# Substitutions in a nanobody directed at a VOC domain-containing protein

Target, a VOC domain-containing protein from the Terrabacteria group (possibly one domain of it): MLDHIAIQVNDVAASAAFYDAVLAPLGGERKKRFGANISFGVTGHPLWLVPAQDFEPPREVHIAFTAADRATVDAFHAAALAVGAEVLHAPRLWPEYHDSYYGAFVRDPDGNNIEAVCHCA

Starting nanobody: QVQLVESGGGSVQAGGSLRLSCAASGYTFSTGFTGWFRQAPGKEREGVAALLAKDDITYYADSVKGRFTVSLDNAKNTVYLQMNSLKPEDTALYYCAAIGKPKGSSSSGSYGLYWGQGTQVTVSA

This is the structural model for those sequences.
Amino acid sequence: MLDHIAIQVNDVAASAAFYDAVLAPLGGERKKRFGANISFGVTGHPLWLVPAQDFEPPREVHIAFTAADRATVDAFHAAALAVGAEVLHAPRLWPEYHDSYYGAFVRDPDGNNIEAVCHCA
Amino acid sequence: QVQLVESGGGSVQAGGSLRLSCAASGYTFSTGFTGWFRQAPGKEREGVAALLAKDDITYYADSVKGRFTVSLDNAKNTVYLQMNSLKPEDTALYYCAAIGKPKGSSSSGSYGLYWGQGTQVTVSA
Repeated sequence: MLDHIAIQVNDVAASAAFYDAVLAPLGGERKKRFGANISFGVTGHPLWLVPAQDFEPPREVHIAFTAADRATVDAFHAAALAVGAEVLHAPRLWPEYHDSYYGAFVRDPDGNNIEAVCHCA
Repeated sequence: QVQLVESGGGSVQAGGSLRLSCAASGYTFSTGFTGWFRQAPGKEREGVAALLAKDDITYYADSVKGRFTVSLDNAKNTVYLQMNSLKPEDTALYYCAAIGKPKGSSSSGSYGLYWGQGTQVTVSA
């Protein structure tokens, strides 16, 4: 259903480094480059980082990435800590969503809410 | 099969230097992500430095920038943390962590998070 998304970022190099770190545990890596744009994915390249068109800060976006298991969510959080990202929520169960919802939430360099989530029972 | 062994910790006076090592078996640092973490008594574990070896990208916590350096020796499959100008607040148990797939795993293998046992660093005033 969703083919791709593109997020505008203030510094493509800084954002690419952040996503290199936090997506690696999820199997994510850089895929394609088109001019200043860089894409990430596992088998495809659905996430694009594009240079911001103006100086106005964008509204926060929330993006959740699938993690294979709870250990992968923990690895995502550890990678974020290692690169000095702000942690919004450390890995935990979220019973308010459902019994097996296990997720962690961090800020990217532009202040977007980036999550890794496992729905493993 | 992944095993990380830290070494090089010890006691030093403020202003001194230490070099921590993290040797791996069952894992290849040059293909992965490595982080150095520390935990002082009664505090949460915090990130200190990181190396994304494939792209040669490094990160440092603000509290250690300019004093600590992370590096990789591919031939020895060992990551180092050079700690200079040490301060009492650097006293902690230091851990290395590897994020990636075990050596020789297939493309269907899961990424994992692997920790060493930790090495104590004590900095006296």

The site was a mostly helical, alanine-rich surface, formed largely by target residues 17–27 and 68–83, with the acidic Asp20, Glu29 and Asp74 among its few charges. Residues are numbered sequentially along each chain, not by an antibody scheme. Every structure and binding effect described here was computed, not measured.

Each trial altered the parent sequence, meaning the best design up to that point. Substituted residues always belong to the nanobody.

## Trial 1: Tyr59 to Asn

Replacing Tyr59 in CDR2 with Asn reduced predicted binding. The tyrosine had hydrogen-bonded to the backbone of target Ala17 and rested against Ala17 and Val83, whereas the variant could not be placed reliably. Asn can form hydrogen bonds, but probably lacked the reach and nonpolar surface needed here.

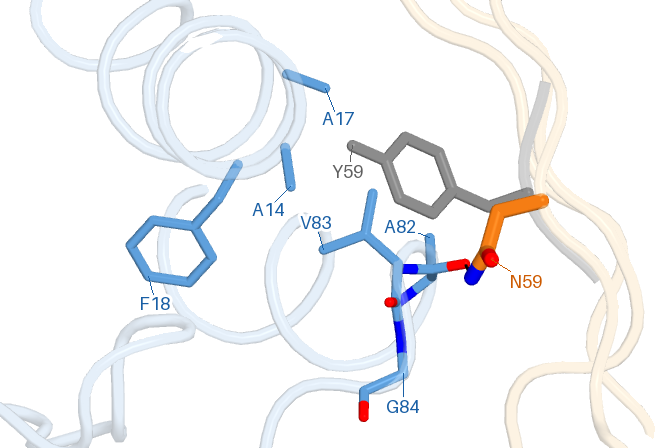
Tyr59 to Asn near target Ala17 and Val83, with the old side chain gray, the new one orange and target residues blue. The close-ups each come from a single predicted structure, whose polar contacts are dashed; the discussion ignores those that don't recur across predictions.

## Trial 2: Tyr59 to Ala

Ala at the same position also had a negative predicted effect, leaving the binding mode uncertain. A methyl group offers neither a ring to cover target Ala17 and Val83 nor a hydrogen bond, so nonpolar character alone seemed insufficient.

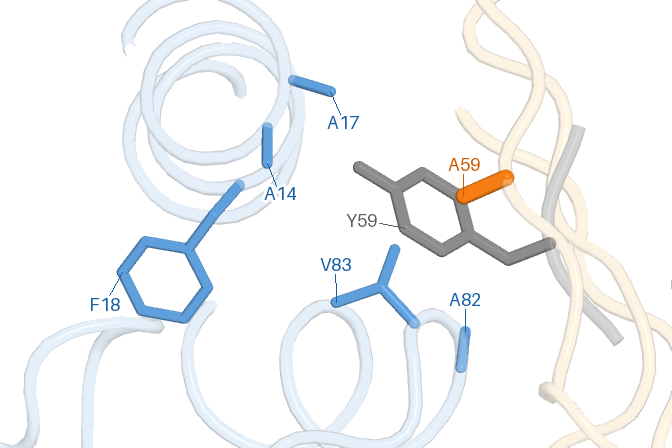
Tyr59 to Ala beside target Ala17, Phe18 and Val83.

## Trial 3: Tyr111 to Met

With Met in place of Tyr111 in CDR3, predicted binding was essentially unchanged. Tyr had lain against target Ala24, Pro25 and Gly27, while Met retained only Pro25. The wider coverage apparently added little, and the parent sequence kept Tyr111.

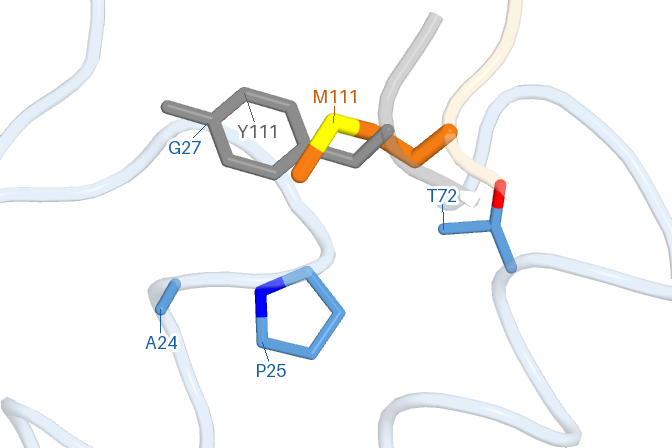
Tyr111 to Met with target Ala24, Pro25, Gly27 and Thr72.

## Trial 4: Asp55 to Lys and Tyr59 to Trp

Together, Asp55 to Lys and Tyr59 to Trp in CDR2 were predicted to diminish binding. Asp55 had sat near the like-charged target Asp20, so Lys might have relieved repulsion. Trp, however, is bulkier than Tyr and lacks the hydroxyl that could reach target Ala17. No dependable complex emerged, and the two effects could not be separated.

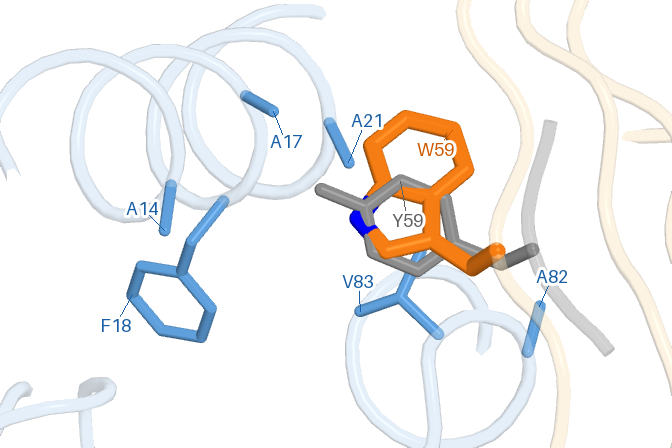
Tyr59 to Trp near target Ala17, Ala21 and Val83.

## Trial 5: Leu113 to Lys

Changing Leu113 in CDR3 to Lys sharply reduced predicted binding. Leu had nestled against target Asp74, Ala75 and Ala78, and the variant had no well-defined placement. Despite the nearby acid, this spot probably called for a nonpolar fit more than an opposite charge.

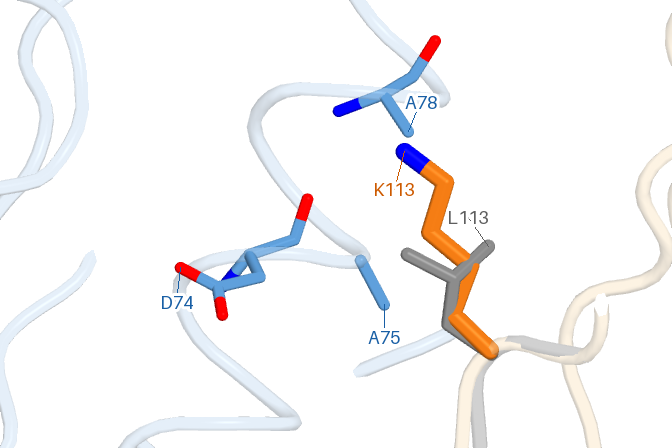
Leu113 to Lys, overlaid on the parent's pose, with target Asp74, Ala75 and Ala78.

## Trial 6: Gly100 to Tyr

Gly100 to Tyr in CDR3 greatly improved predicted binding and was carried forward. Neither residue touched the target consistently, and nanobody Phe33 and Ala50 lost their contacts with target Ala82, so the contacts did not explain the gain. Replacing a flexible glycine may have steadied the loop.

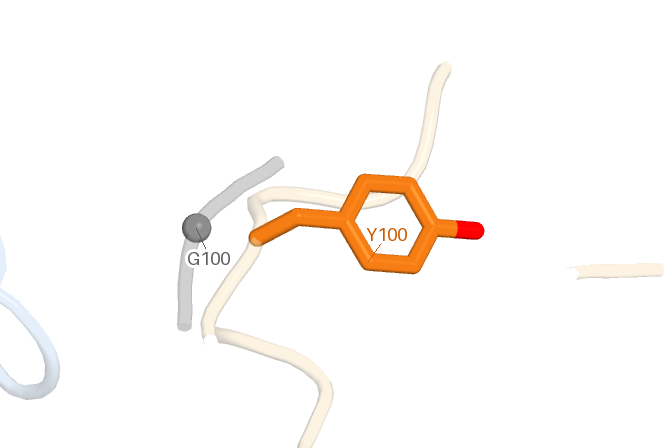
Gly100 to Tyr, with no target residue near enough to be drawn.

## Trial 7: Phe33 to Val

The predicted effect of Phe33 to Val in CDR1 was strongly negative. The ring had covered target Ala21 and Ala79, while Val only grazed Ala24. Nanobody Ala50 regained target Ala82, but Tyr59 lost a contact it had formed with target Ala21. Because alanines protrude so little, a large side chain was probably needed to bridge the two helices.

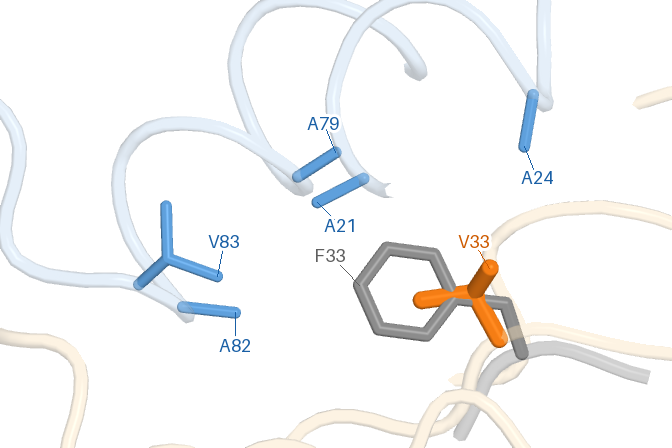
Phe33 to Val among target Ala21, Ala24 and Ala79.

## Trial 8: Ala50 to Pro and Gly109 to Lys

Predicted binding fell steeply when Ala50 in CDR2 became Pro and Gly109 in CDR3 became Lys. The original residues had only brushed target Ala82 and Ala68, respectively, yet the variant could not be positioned with confidence. Either substitution could have disturbed the nanobody's backbone, since Pro restricts it and Gly permits unusual turns.

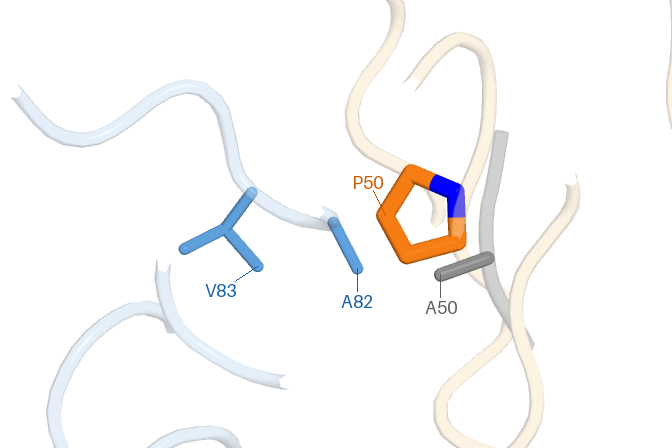
Ala50 to Pro beside target Ala82 and Val83.

## Trial 9: Ile99 to Met

Ile99 to Met in CDR3 was predicted to boost binding and joined Tyr100 in the parent sequence. Ile had contacted target Pro25, Ala75 and Ala79, whereas Met lay along Ala78, Ala79 and Ala82. Its unbranched, flexible chain may have followed this helix face more closely.

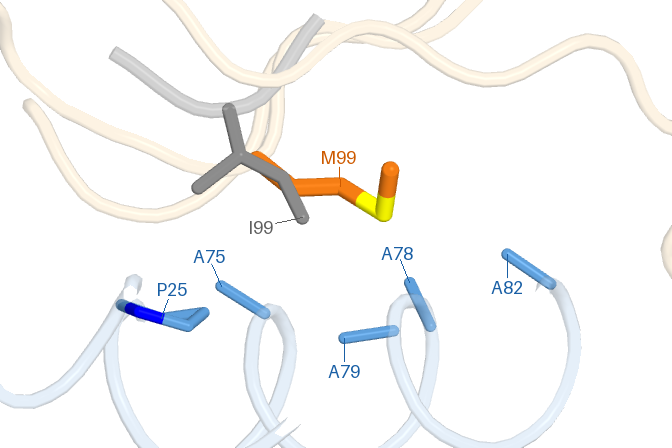
Ile99 to Met with target Pro25, Ala75, Ala78, Ala79 and Ala82.

## Trial 10: Phe33 to Thr and Tyr100 to Pro

Combining Phe33 to Thr with Tyr100 to Pro greatly reduced predicted binding. In the parent sequence, Phe33 met target Ala21, and Tyr100 had by now settled against target Ala24 and Pro25. The variant lacked both rings and had no reliable binding mode. Lost nonpolar coverage or a proline-distorted loop could each have contributed.

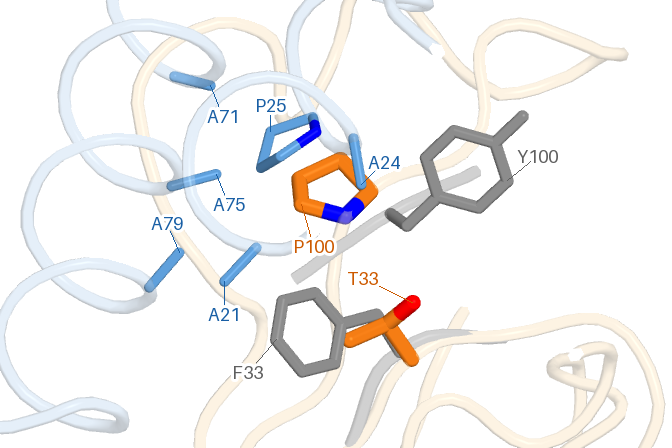
Phe33 to Thr and Tyr100 to Pro, overlaid on the parent's pose, near target Ala21, Ala24 and Pro25.

## Trial 11: Leu113 to Met

Leu113 to Met had a strongly negative predicted effect. Leu's fit against target Asp74, Ala75 and Ala78 gave way to an uncertain complex. Met is nonpolar and similar in size, which suggested that Leu's branched shape mattered as well as its hydrophobicity.

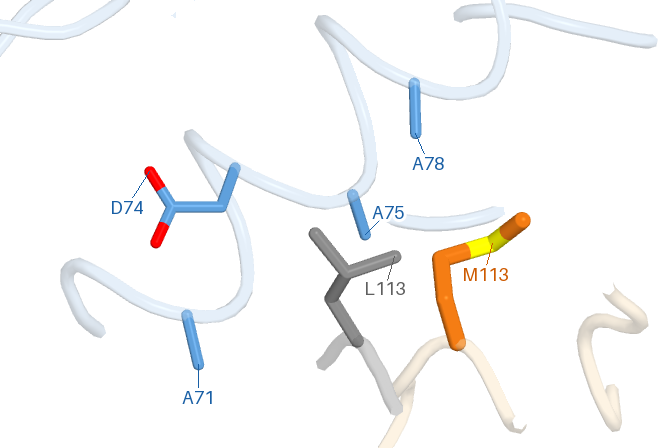
Leu113 to Met next to target Asp74, Ala75 and Ala78.

## Trial 12: Lys101 to Asn and Lys103 to Arg

Predicted binding improved with Lys101 to Asn and Lys103 to Arg in CDR3, and both entered the parent sequence. Neither position held a persistent target contact before or after, leaving the gain unexplained. The pair removed a positive charge and may have altered the loop's conformation, but neither substitution was tested alone.

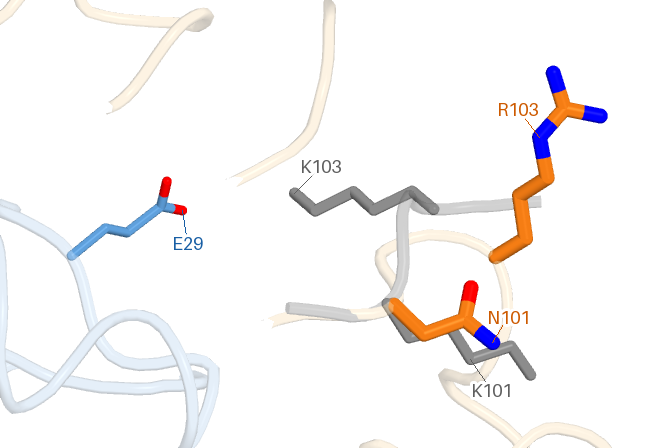
Lys101 to Asn and Lys103 to Arg, shown with target Glu29.

## Trial 13: Phe33 to Val and Met99 to Glu

Phe33 to Val with Met99 to Glu was predicted to diminish binding severely. Phe had spanned target Ala21 and Ala79, and Met had met Ala78 and Ala79, but no trustworthy placement was found for the variant. Glu would bring a charge onto alanines that cannot compensate it. Its share was unclear, since Val33 alone had already lowered predicted binding sharply.

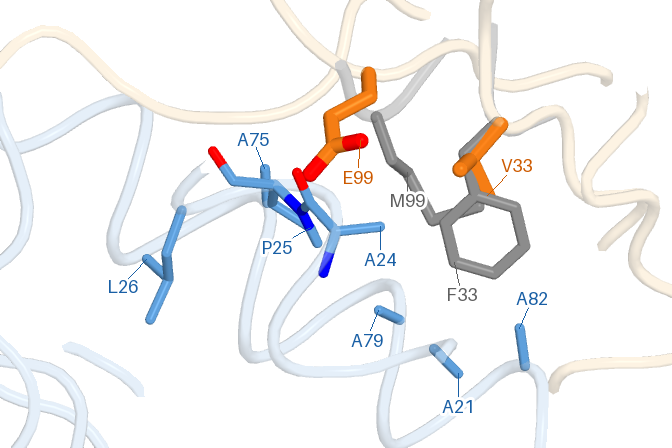
Met99 to Glu and Phe33 to Val, overlaid on the parent's pose, near target Ala21, Ala79 and Ala82.

## Trial 14: Leu113 to Tyr

Putting Tyr in place of Leu113 reduced predicted binding by a wide margin and left the complex poorly defined. The rigid ring probably could not reproduce Leu's compact fit against target Asp74, Ala75 and Ala78.

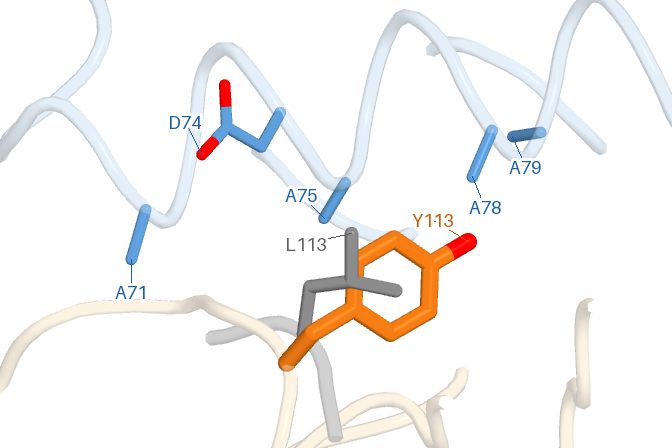
Leu113 to Tyr beside target Asp74, Ala75, Ala78 and Ala79.

## Trial 15: Ser110 to Tyr and Leu113 to Val

For Ser110 to Tyr plus Leu113 to Val, both in CDR3, the predicted effect was strongly negative. Ser had skimmed target Asp69, and Tyr found no lasting partner. The shorter Val kept target Ala75 and Ala78 but lost Asp74. Nanobody Tyr111 also lost target Thr72, which it had come to rest against. The loop apparently fitted less well, through either substitution or both.

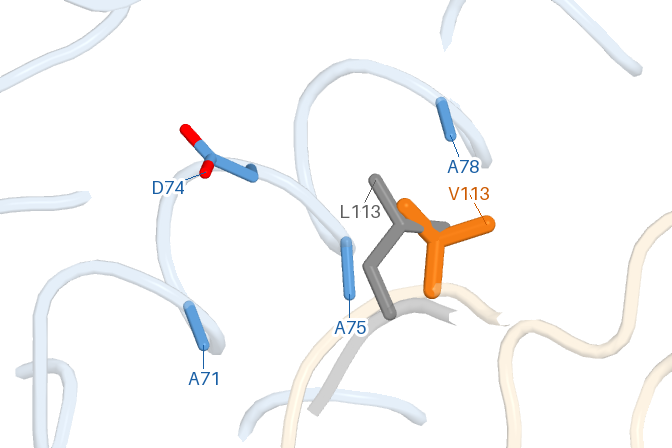
Leu113 to Val with target Asp74, Ala75 and Ala78.

## Trial 16: Met99 to Leu

Exchanging Met99 for Leu greatly reduced predicted binding. Both touched target Ala78 and Ala79, so the contact partners did not account for the drop. Leu, like the original Ile, is branched and may have been harder to accommodate than Met.

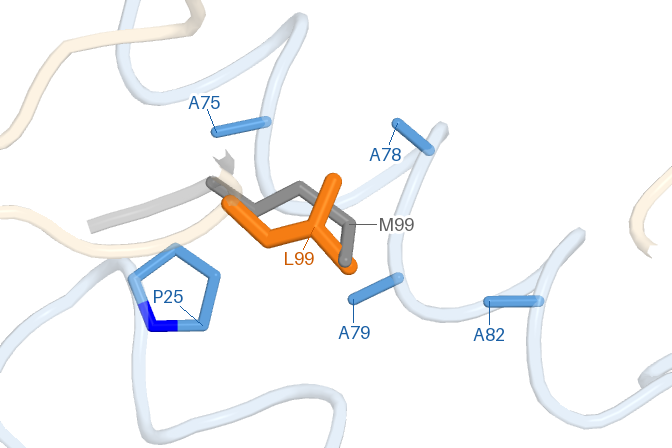
Met99 to Leu near target Ala78, Ala79 and Ala82.

## Trial 17: Phe33 to Ser and Leu113 to Val

Phe33 to Ser together with Leu113 to Val was predicted to diminish binding substantially. The variant could not be located reliably on the target. Shrinking both side chains probably weakened the coverage of target Ala21 and Ala79 and of Asp74, Ala75 and Ala78, though their separate costs were unknown.

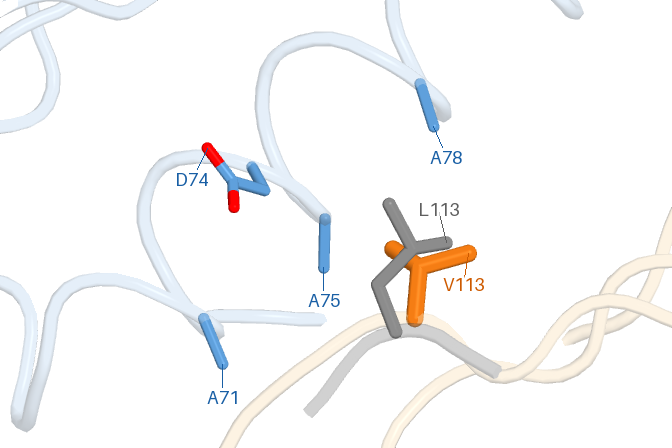
Leu113 to Val, overlaid on the parent's pose, beside target Asp74, Ala75 and Ala78.

## The final design

The best design came from trial 12 and carried Ile99 to Met, Gly100 to Tyr, Lys101 to Asn and Lys103 to Arg. Its predicted binding was greatly improved over the start, and its interface was modelled with confidence.

Final nanobody: QVQLVESGGGSVQAGGSLRLSCAASGYTFSTGFTGWFRQAPGKEREGVAALLAKDDITYYADSVKGRFTVSLDNAKNTVYLQMNSLKPEDTALYYCAAMYNPRGSSSSGSYGLYWGQGTQVTVSA

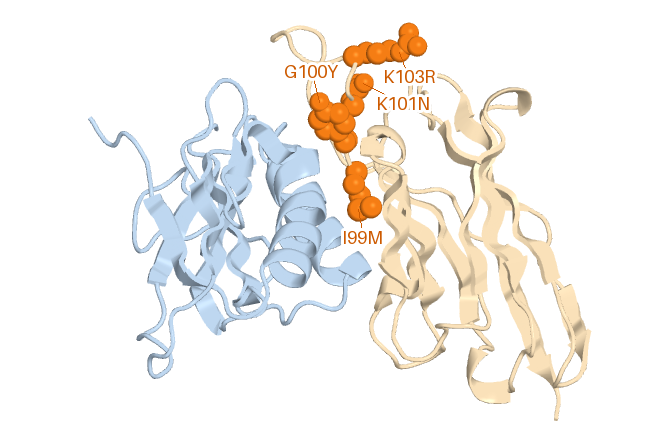
The final complex, with the target pale blue, the nanobody pale orange and side chains that differ from the start as orange spheres.

## What this target wants from a binder

The predictions favored closely fitted nonpolar side chains over the target's alanine-rich helices. The nanobody's anchors were Phe33 across target Ala21 and Ala79, Leu113 against Asp74, Ala75 and Ala78, and Tyr59, which covered Ala17, Ala21 and Val83 while hydrogen-bonding to the Ala17 backbone. In CDR3, flexible Met was preferred at position 99 and Tyr at 100, along with the Asn101 and Arg103 pair, which lacked stable target contacts.

Other nanobody residues completed the modelled interface without being varied. Framework Phe37 met target Ala78, Leu81 and Ala82, Leu52 and Ile57 lay against Asp20, and Lys54 formed a salt bridge with Glu29. Position 111 tolerated Met early on, but was not retested after its Tyr shifted to target Ala68 and Thr72.

The predictions argued against shrinking the aromatic anchors, putting charge on the alanine surface, or assuming that similar nonpolar residues are interchangeable. Met was preferred to Leu at position 99, and Leu to Met at 113.